# An antibody against a Gammaproteobacteria orphan protein

The surface this antibody covers combines a lysine-rich helix, the loop just after it, and a hydrophobic patch reaching the C-terminus. The target is an orphan protein from Gammaproteobacteria, possibly a single domain of it.

Target: MTDFSQLNKSSAKSFNEQKATIKKLMQGREIKCPHCLKAIVLYLPEQSANPGARCAKGCTDIALDFV

Starting antibody Fv: VH: QVQLQESGPGLVKPSETLSLTCTVSGGSISNIYYSWGWIRQPPGKGLEWIGSIYHNGISTYNPSLKSRVTISVDTSKNQFSLKMNSMTAADTAVYYCARDGDPNDEDSDYFDGYYFAYWGQGTLVTVSS VL: QSALTQPPSVSGAPGQRVAISCTGSSANIGAGNSVHWYQQLPRTAPKLLIYGNDKRPSGVPDRFSGSQSGTSASLVITGLQPEDEADYFCQSEEGFFIVGVFGTGTKVTVL

This is the structural model for those sequences.
Amino acid sequence: MTDFSQLNKSSAKSFNEQKATIKKLMQGREIKCPHCLKAIVLYLPEQSANPGARCAKGCTDIALDFV
Amino acid sequence: QVQLQESGPGLVKPSETLSLTCTVSGGSISNIYYSWGWIRQPPGKGLEWIGSIYHNGISTYNPSLKSRVTISVDTSKNQFSLKMNSMTAADTAVYYCARDGDPNDEDSDYFDGYYFAYWGQGTLVTVSS
Amino acid sequence: QSALTQPPSVSGAPGQRVAISCTGSSANIGAGNSVHWYQQLPRTAPKLLIYGNDKRPSGVPDRFSGSQSGTSASLVITGLQPEDEADYFCQSEEGFFIVGVFGTGTKVTVL
Repeated sequence: MTDFSQLNKSSAKSFNEQKATIKKLMQGREIKCPHCLKAIVLYLPEQSANPGARCAKGCTDIALDFV
Repeated sequence: QVQLQESGPGLVKPSETLSLTCTVSGGSISNIYYSWGWIRQPPGKGLEWIGSIYHNGISTYNPSLKSRVTISVDTSKNQFSLKMNSMTAADTAVYYCARDGDPNDEDSDYFDGYYFAYWGQGTLVTVSS
Repeated sequence: QSALTQPPSVSGAPGQRVAISCTGSSANIGAGNSVHWYQQLPRTAPKLLIYGNDKRPSGVPDRFSGSQSGTSASLVITGLQPEDEADYFCQSEEGFFIVGVFGTGTKVTVL
């Protein structure tokens, strides 16, 4: 039986890290992807059909879901 | 110690535009780590977030109000402002400006969420003919 | 937008324990967003009471505590005192850009 409590903890941790990254980008801070060291670029919903925060290689890819 | 003070007209006619300004003292609106928000409270009712803005002009809005709200920042005057178009009686409320973040939290890498640590005293805006 | 649901009122005698619930959904609290709490004394601005689910700013007495589980949060006041009579609001977030999802508010009455 799969332990959803471990999966949920990992998901919540990743979500909080993503929110922290988005906040830093909103602040205008330059944040580099930890894998490829390229800049993470914020794409807002008003500016992009595919909003999110991504590096050029896709190592960092935070999707912004809208209903 | 940062302080916020709302200013603007207390009476607005229906269909007209509300314009409010929040003046910040004891701190700098150019500080990159804080966001600056507008929250309102109809008399005897709860709190409603209107929107927030950073020093660089990046802003977020309550989706239900977004079509008629604009928030702006003037770092040279240490101020941020609210414009709300097409006012109705339902918009009668106390309007607060506030700063996101608590200066007692010096751990910049841990994200505790967006919380409004400092508030202005509020200004009542009545929409009446 | 969406509001978090709180009981309209709770009451207790001095020295007693009261708890205020804050019920959200999978879109806000249940997505892992933190819950914050504000105390609003009559005719004053809200004051931050708890942030990050359970953290107290300097100057807030330790008889105030917060917790979060699932899609809900709770504020507990132990050792209830007359000055605790106020309105209390919870607040969370939704997604990355809806910064303020406020609760409906709870009036605490000290008997």

Every structure here is a prediction, and every change in binding is a computational model's judgment, not a measurement. Numbering runs sequentially along each chain. Antibody residues are labelled heavy or light, and all others belong to the target.

At the start, heavy CDR-H3 lies along the helix at K19, A20, K23 and K24, while CDR-H1 and CDR-H2 cover M26, Q27 and R29. Light CDR-L3 reaches the hydrophobic patch, including I22, L64 and F66. Each round alters the best design so far and is compared with it.

## The hydrophobic patch

Q: What happens with heavy D100->I in CDR-H3 and light F97->M in CDR-L3?

A: The pair is predicted to boost binding, and both replacements carry forward. Heavy D100 only grazed K23, and the isoleucine has no lasting contact. Light M97 keeps M26 and L64 but gives up L44 and F66. Elsewhere, heavy P63 meets V67 and heavy D107 forms a salt bridge with R29. A flexible methionine may let the interface settle differently, though neither replacement is tested alone.

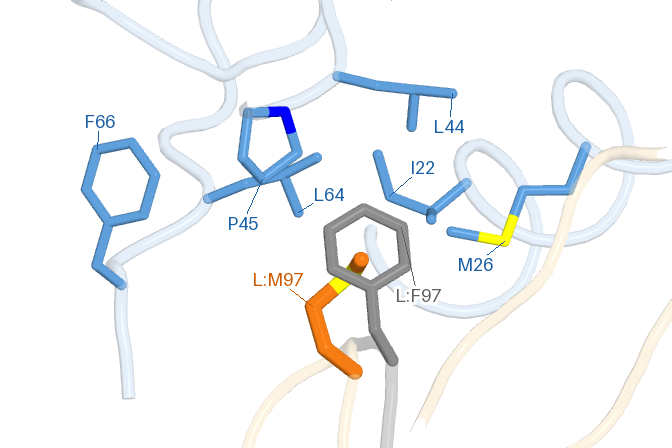
Light F97->M near target M26, L44, L64 and F66, with the old side chain gray, the new one orange and target residues blue. Here and below, any dashes link polar atoms that lie close in one sampled model; the discussion ignores those that don't recur across predictions.

## The helix end and its neighbors

Q: How do heavy Y33->N in CDR-H1 and heavy Y54->F in CDR-H2 fare?

A: Predicted binding stays about level, so neither is kept. Heavy N33 hydrogen-bonds to R29 where the tyrosine leaned against it, and the backbone bond to Q27 passes to heavy I32. Heavy F54 still covers M26 and Q27, suggesting that the hydroxyl is dispensable.

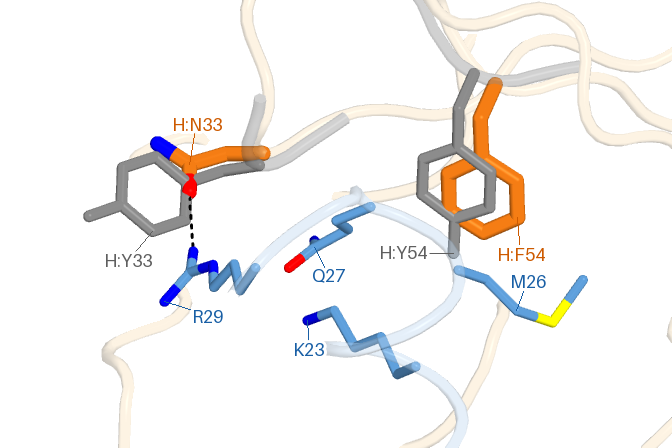
Heavy Y54->F and Y33->N beside target M26, Q27 and R29.

Q: And heavy Y54->N with heavy N56->I?

A: Little change in affinity is expected, and the pair is set aside. The hydrogen bond to the M26 backbone moves from heavy position 56 to heavy N54, while heavy I56 merely brushes M26 and G28. Heavy Y33 loses its backbone bond to Q27 but, with heavy H55, now rests against that residue. These exchanges may offset the missing ring.

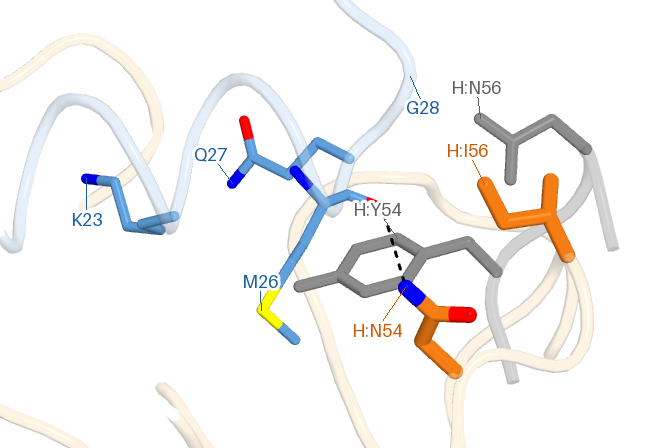
Heavy Y54->N and N56->I near target M26, Q27 and G28.

Q: What about heavy I58->F in CDR-H2, with heavy E106->D and F111->R in CDR-H3?

A: This set is predicted to diminish binding sharply. Heavy F58 adds L42 to its M26 and L44 contacts, and heavy D106 loses a faint touch on R29. Heavy F111 lay across K19, A20 and K23, its backbone bonded to N16; the arginine holds none of these. The heavy D107 salt bridge also goes. Positive charge among lysines is a plausible cause.

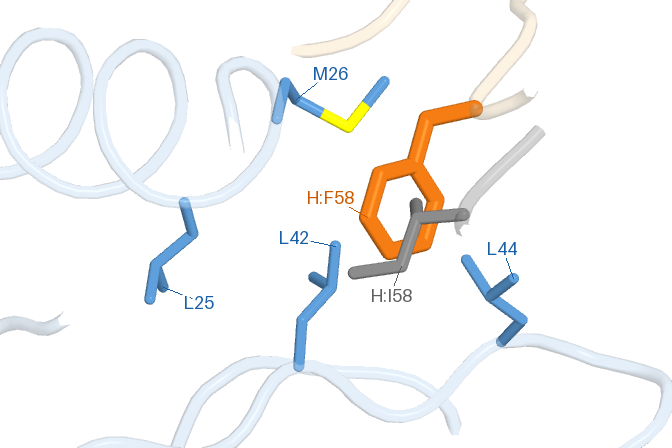
Heavy I58->F beside target M26, L42 and L44.

Q: Where does heavy Y54->R lead, paired with light G32->T in CDR-L1?

A: A large reduction in affinity is expected. Heavy R54 still lies against M26 and Q27, and light T32 gains a hydrogen bond to N16. However, heavy Y33 lets go of Q27 and heavy D107 of R29. Arginine may sit poorly on this basic surface, or threonine may strain a loop that had glycine.

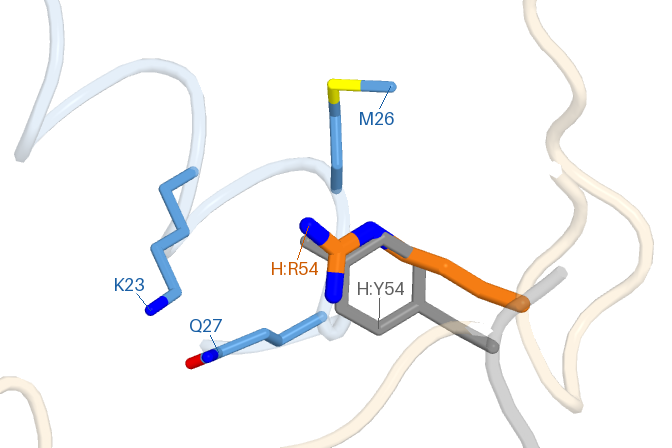
Heavy Y54->R near target K23, M26 and Q27.

Q: Suppose heavy Y33->W, N56->T and F111->L come together?

A: They are predicted to diminish binding severely. The model cannot place the variant reliably, so its contacts are unknown. The original residues held Q27 and R29, the M26 backbone and the helix face, respectively. Leucine offers less flat surface than phenylalanine for lysine side chains to lie against, which may contribute.

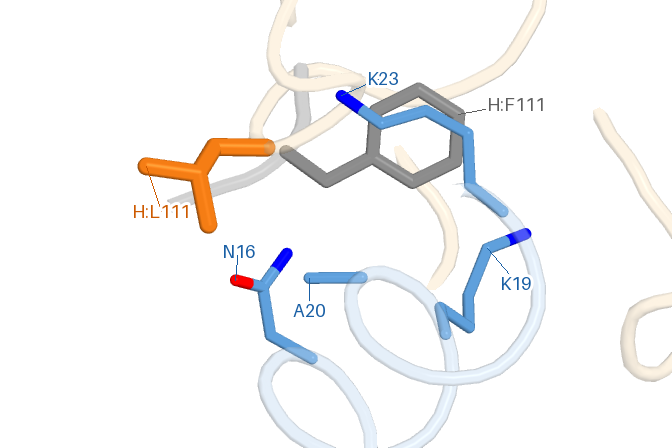
Heavy F111->L, overlaid on the earlier design's pose, with target N16, K19, A20 and K23.

Q: What follows from heavy N56->S, heavy D107->E and light A31->Y?

A: The combination is expected to reduce affinity. Heavy S56 preserves the bond to the M26 backbone, and light Y31 in CDR-L1 presses against F15, which alanine only skimmed. Yet heavy E107 loses the R29 salt bridge, and light F96 leaves I22. Keeping a charge does not guarantee keeping its geometry.

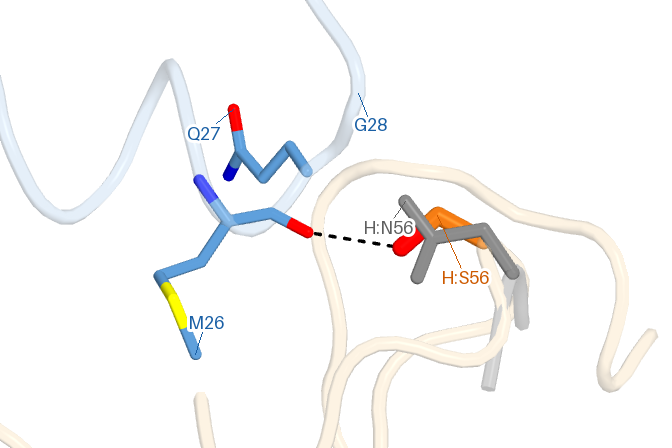
Heavy N56->S beside target M26, Q27 and G28.

Q: How does the design respond to heavy Y33->M, heavy Y54->L and light G95->D?

A: Predicted binding falls steeply, and no dependable arrangement emerges. Both tyrosines had bordered Q27, while light G95 in CDR-L3 sat at the edge of F15 and K19. Aspartate might seem to suit a lysine, but this loop may need glycine's flexibility.

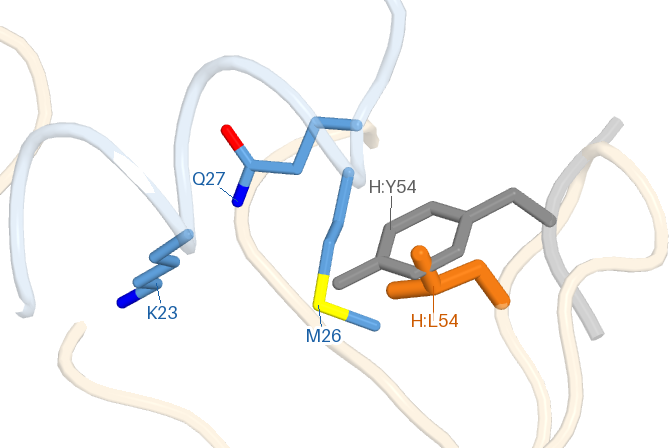
Heavy Y54->L near target K23, M26 and Q27.

Q: What if heavy Y54->R is joined by heavy D109->T in CDR-H3?

A: Affinity is expected to drop greatly, with the docking left uncertain. Threonine cannot reproduce the salt bridge from heavy D109 to K24, and arginine adds positive charge where tyrosine covered M26 and Q27. Both plausibly work against a basic target.

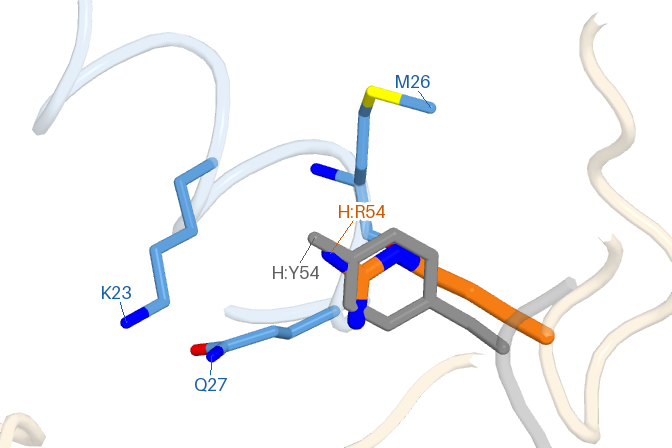
Heavy Y54->R with target K23, M26 and Q27.

## The helix face and its rim

Q: What comes of heavy Y110->T and Y114->L, both in CDR-H3?

A: The pair is predicted to diminish binding. The tyrosines rested on N16 and K23, respectively; threonine hardly reaches N16, and leucine has no stable partner. Light G32 and light M97 gain helix contacts, but the light E93 salt bridge to K19 disappears, as does the heavy F111 contact with A20. The rings may help align both chains on the helix.

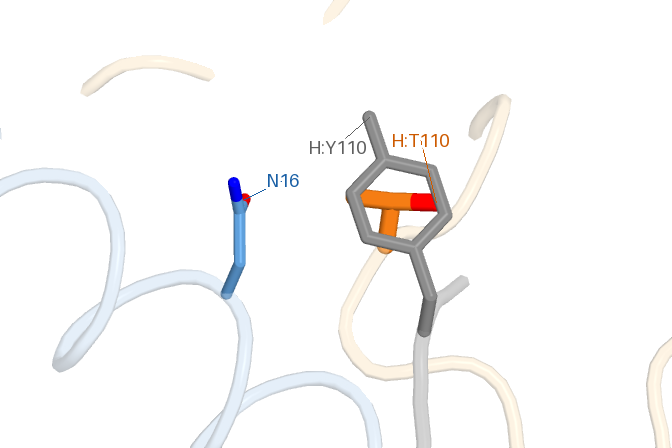
Heavy Y110->T beside target N16.

Q: How about heavy Y54->D, heavy F111->Y and light G95->V?

A: These are expected to reduce affinity markedly, and the modelled placement is unreliable. Heavy F111->Y adds only a hydroxyl over the helix, but aspartate puts charge beside hydrophobic M26, and valine may crowd F15 and K19. Their effects cannot be separated.

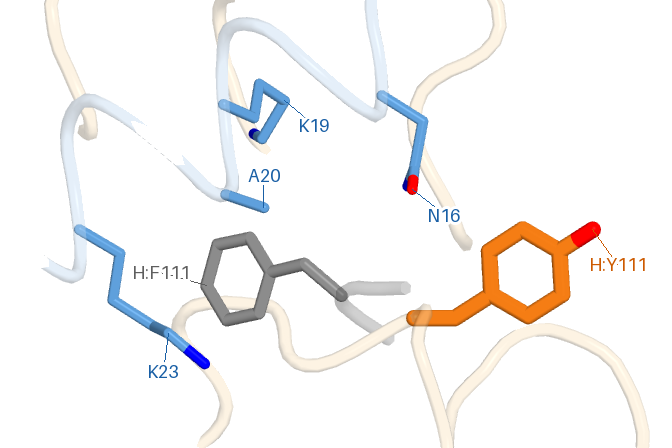
Heavy F111->Y, superimposed on the earlier design's pose, with target N16, K19, A20 and K23.

Q: What does heavy Y54->S do alongside heavy N56->R?

A: Together they are predicted to diminish binding substantially. Heavy S54 scarcely reaches M26. Heavy R56 bonds to the L25 backbone instead of M26 and lies against G28, while heavy H55 meets Q27. Unlike the earlier asparagine, serine supplies no hydrogen bond to make up for the ring, which may matter.

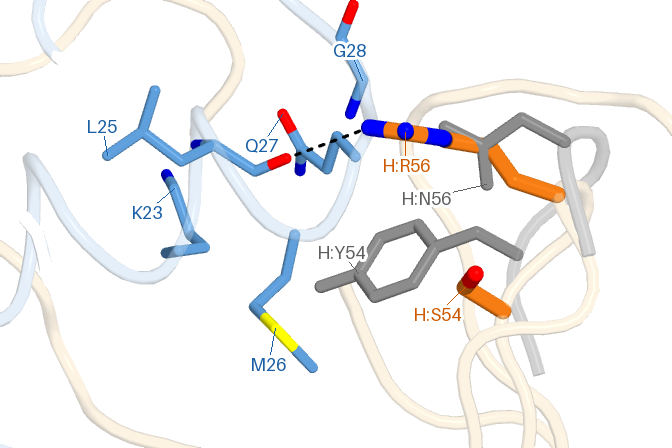
Heavy N56->R and Y54->S near target L25, M26, Q27 and G28.

Q: And heavy H55->T and N56->Q in CDR-H2, with heavy E106->Q?

A: This set is expected to enhance affinity and becomes the best design so far. Heavy Q56 trades the M26 backbone bond for a position against Q27, perhaps helped by its longer reach. Heavy T55 loses a marginal Q27 contact, and heavy Q106 grazes K23 instead of R29. The contacts do not clearly explain the gain. Heavy Y33 even loses its backbone bond to Q27, so that bond appears optional.

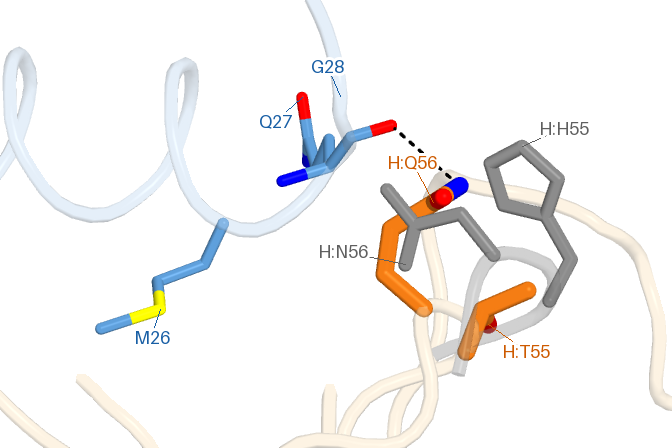
Heavy N56->Q and H55->T beside target M26, Q27 and G28.

## Where CDR-H3 and CDR-L3 meet the target

Q: What results from heavy D109->E, heavy Y114->L and light M97->F?

A: A steep fall in binding is predicted. Heavy E109 abandons K24 and lands beside the like-charged E17. Heavy L114 loses K19 and K23, and the light E93 salt bridge breaks, as it did in the earlier round with this leucine. Light F97 shifts from L64 and F66 toward the helix. Disrupted charge pairing is a likely contributor.

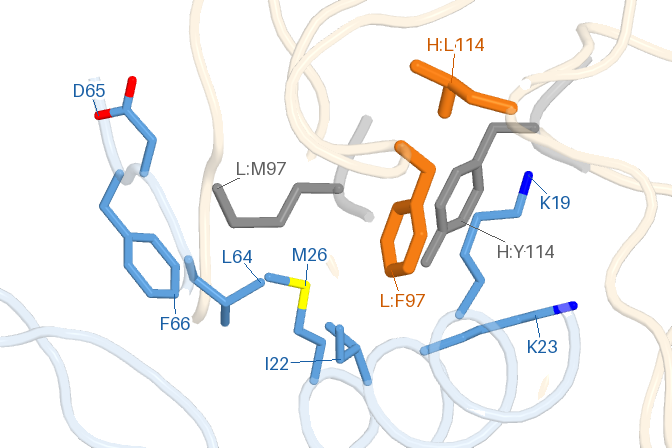
Light M97->F and heavy Y114->L among target K19, I22, K23, M26, L64 and F66.

Q: What if light M97->F comes with light F96->L and heavy S108->D?

A: Affinity is expected to decline sharply. Heavy D108 gains a salt bridge to R29 and light F97 adds L44, but heavy K66 in the framework releases V67. Light F96 had nestled among F15, Q18, K19, I22, I62 and L64; leucine retains only I22 and L64. An underfilled pocket may outweigh the gains.

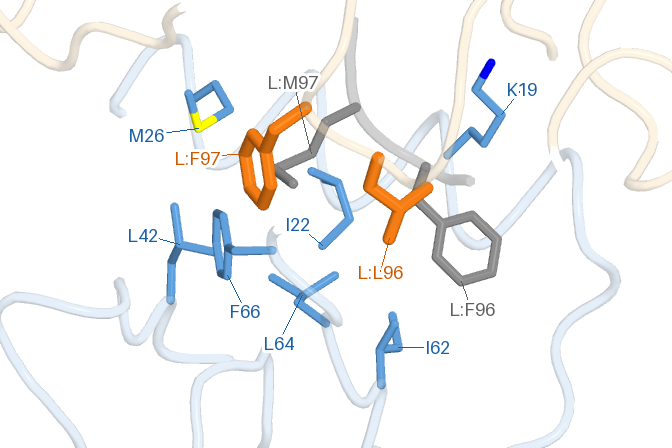
Light F96->L and M97->F near target I22, M26, I62, L64 and F66.

Q: How do heavy Y54->L, heavy S108->D and light G95->S fare?

A: They are predicted to diminish binding greatly, leaving no trustworthy structure. Heavy Y54 had covered M26, heavy S108 had skimmed K23 and K24, and the light G95 backbone had bonded to K19. Even serine might disturb that backbone, although the other replacements also appeared in earlier losses.

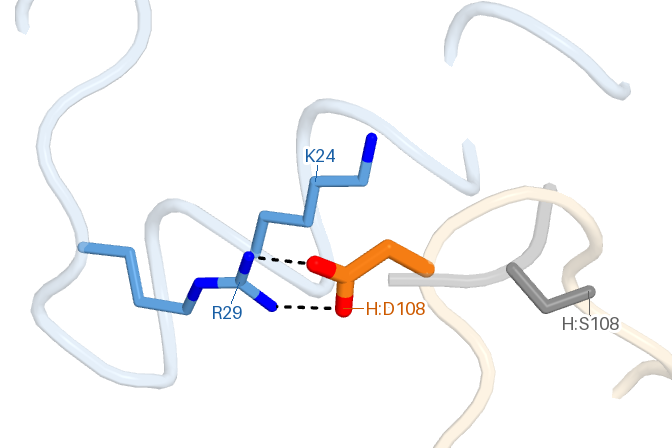
Heavy S108->D beside target K24 and R29.

Q: What about heavy D109->A with light E93->P and G95->P?

A: The expected reduction in affinity is large, and the binding position is unresolved. The acids that paired with K24 and K19 are both gone. Proline also restricts the backbone and lacks an amide hydrogen, so it may reshape CDR-L3 beside K19.

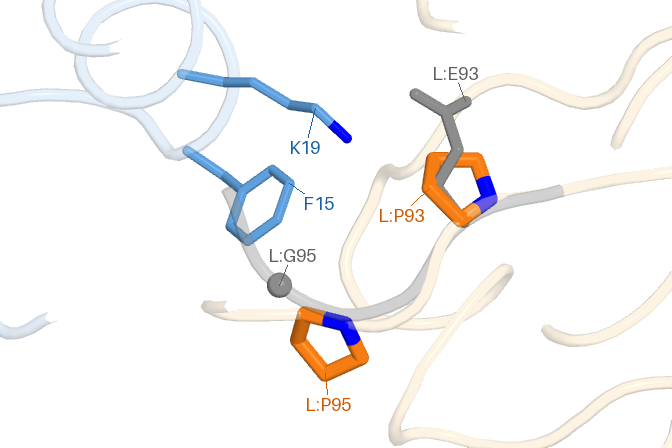
Light G95->P and E93->P, overlaid on the earlier design's pose, with target F15 and K19.

Q: What happens when heavy I58->F is paired with heavy F111->L?

A: Binding is predicted to diminish strongly, with no credible fit to inspect. Phenylalanine may crowd the spot where heavy I58 met M26 and L44, and leucine may cover K19, A20 and K23 less well. Both occurred in earlier losses, but never alone.

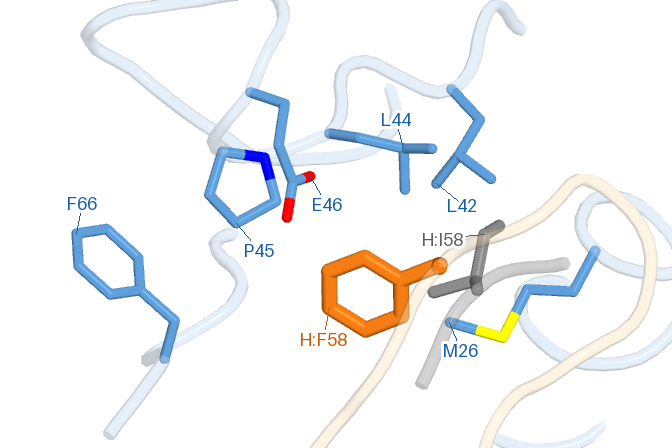
Heavy I58->F near target M26, L42, L44 and F66.

## The whole interface

The best design overall carries heavy D100->I, H55->T, N56->Q and E106->Q, plus light F97->M. It is predicted to bind better than the start, and its modelled interface is moderately confident.

Final antibody Fv: VH: QVQLQESGPGLVKPSETLSLTCTVSGGSISNIYYSWGWIRQPPGKGLEWIGSIYTQGISTYNPSLKSRVTISVDTSKNQFSLKMNSMTAADTAVYYCARIGDPNDQDSDYFDGYYFAYWGQGTLVTVSS VL: QSALTQPPSVSGAPGQRVAISCTGSSANIGAGNSVHWYQQLPRTAPKLLIYGNDKRPSGVPDRFSGSQSGTSASLVITGLQPEDEADYFCQSEEGFMIVGVFGTGTKVTVL

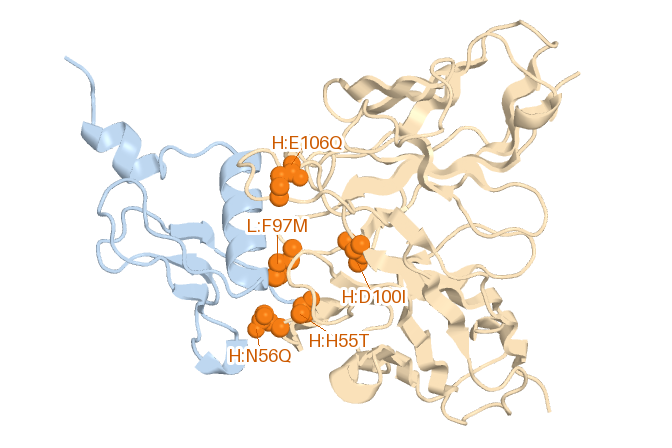
The final complex, with the target pale blue, the antibody pale orange and side chains that differ from the start as orange spheres.

Because replacements always came in groups, the lessons are inferences. The predictions favor aromatic cover for the helix lysines, from heavy F111 and Y114, and well-placed acids: light E93 for K19, heavy D109 for K24 and heavy D107 for R29. On the hydrophobic patch they favor a ring at light F96, flexible light M97 and compact heavy I58. Near M26 and Q27 they favor neutral residues, with heavy Q56 beside heavy Y54, where phenylalanine or asparagine also appears tolerable with suitable partners.

They argue against adding arginine to this basic surface, lengthening the paired aspartates, swapping the central rings for leucine, or giving light G95 a side chain.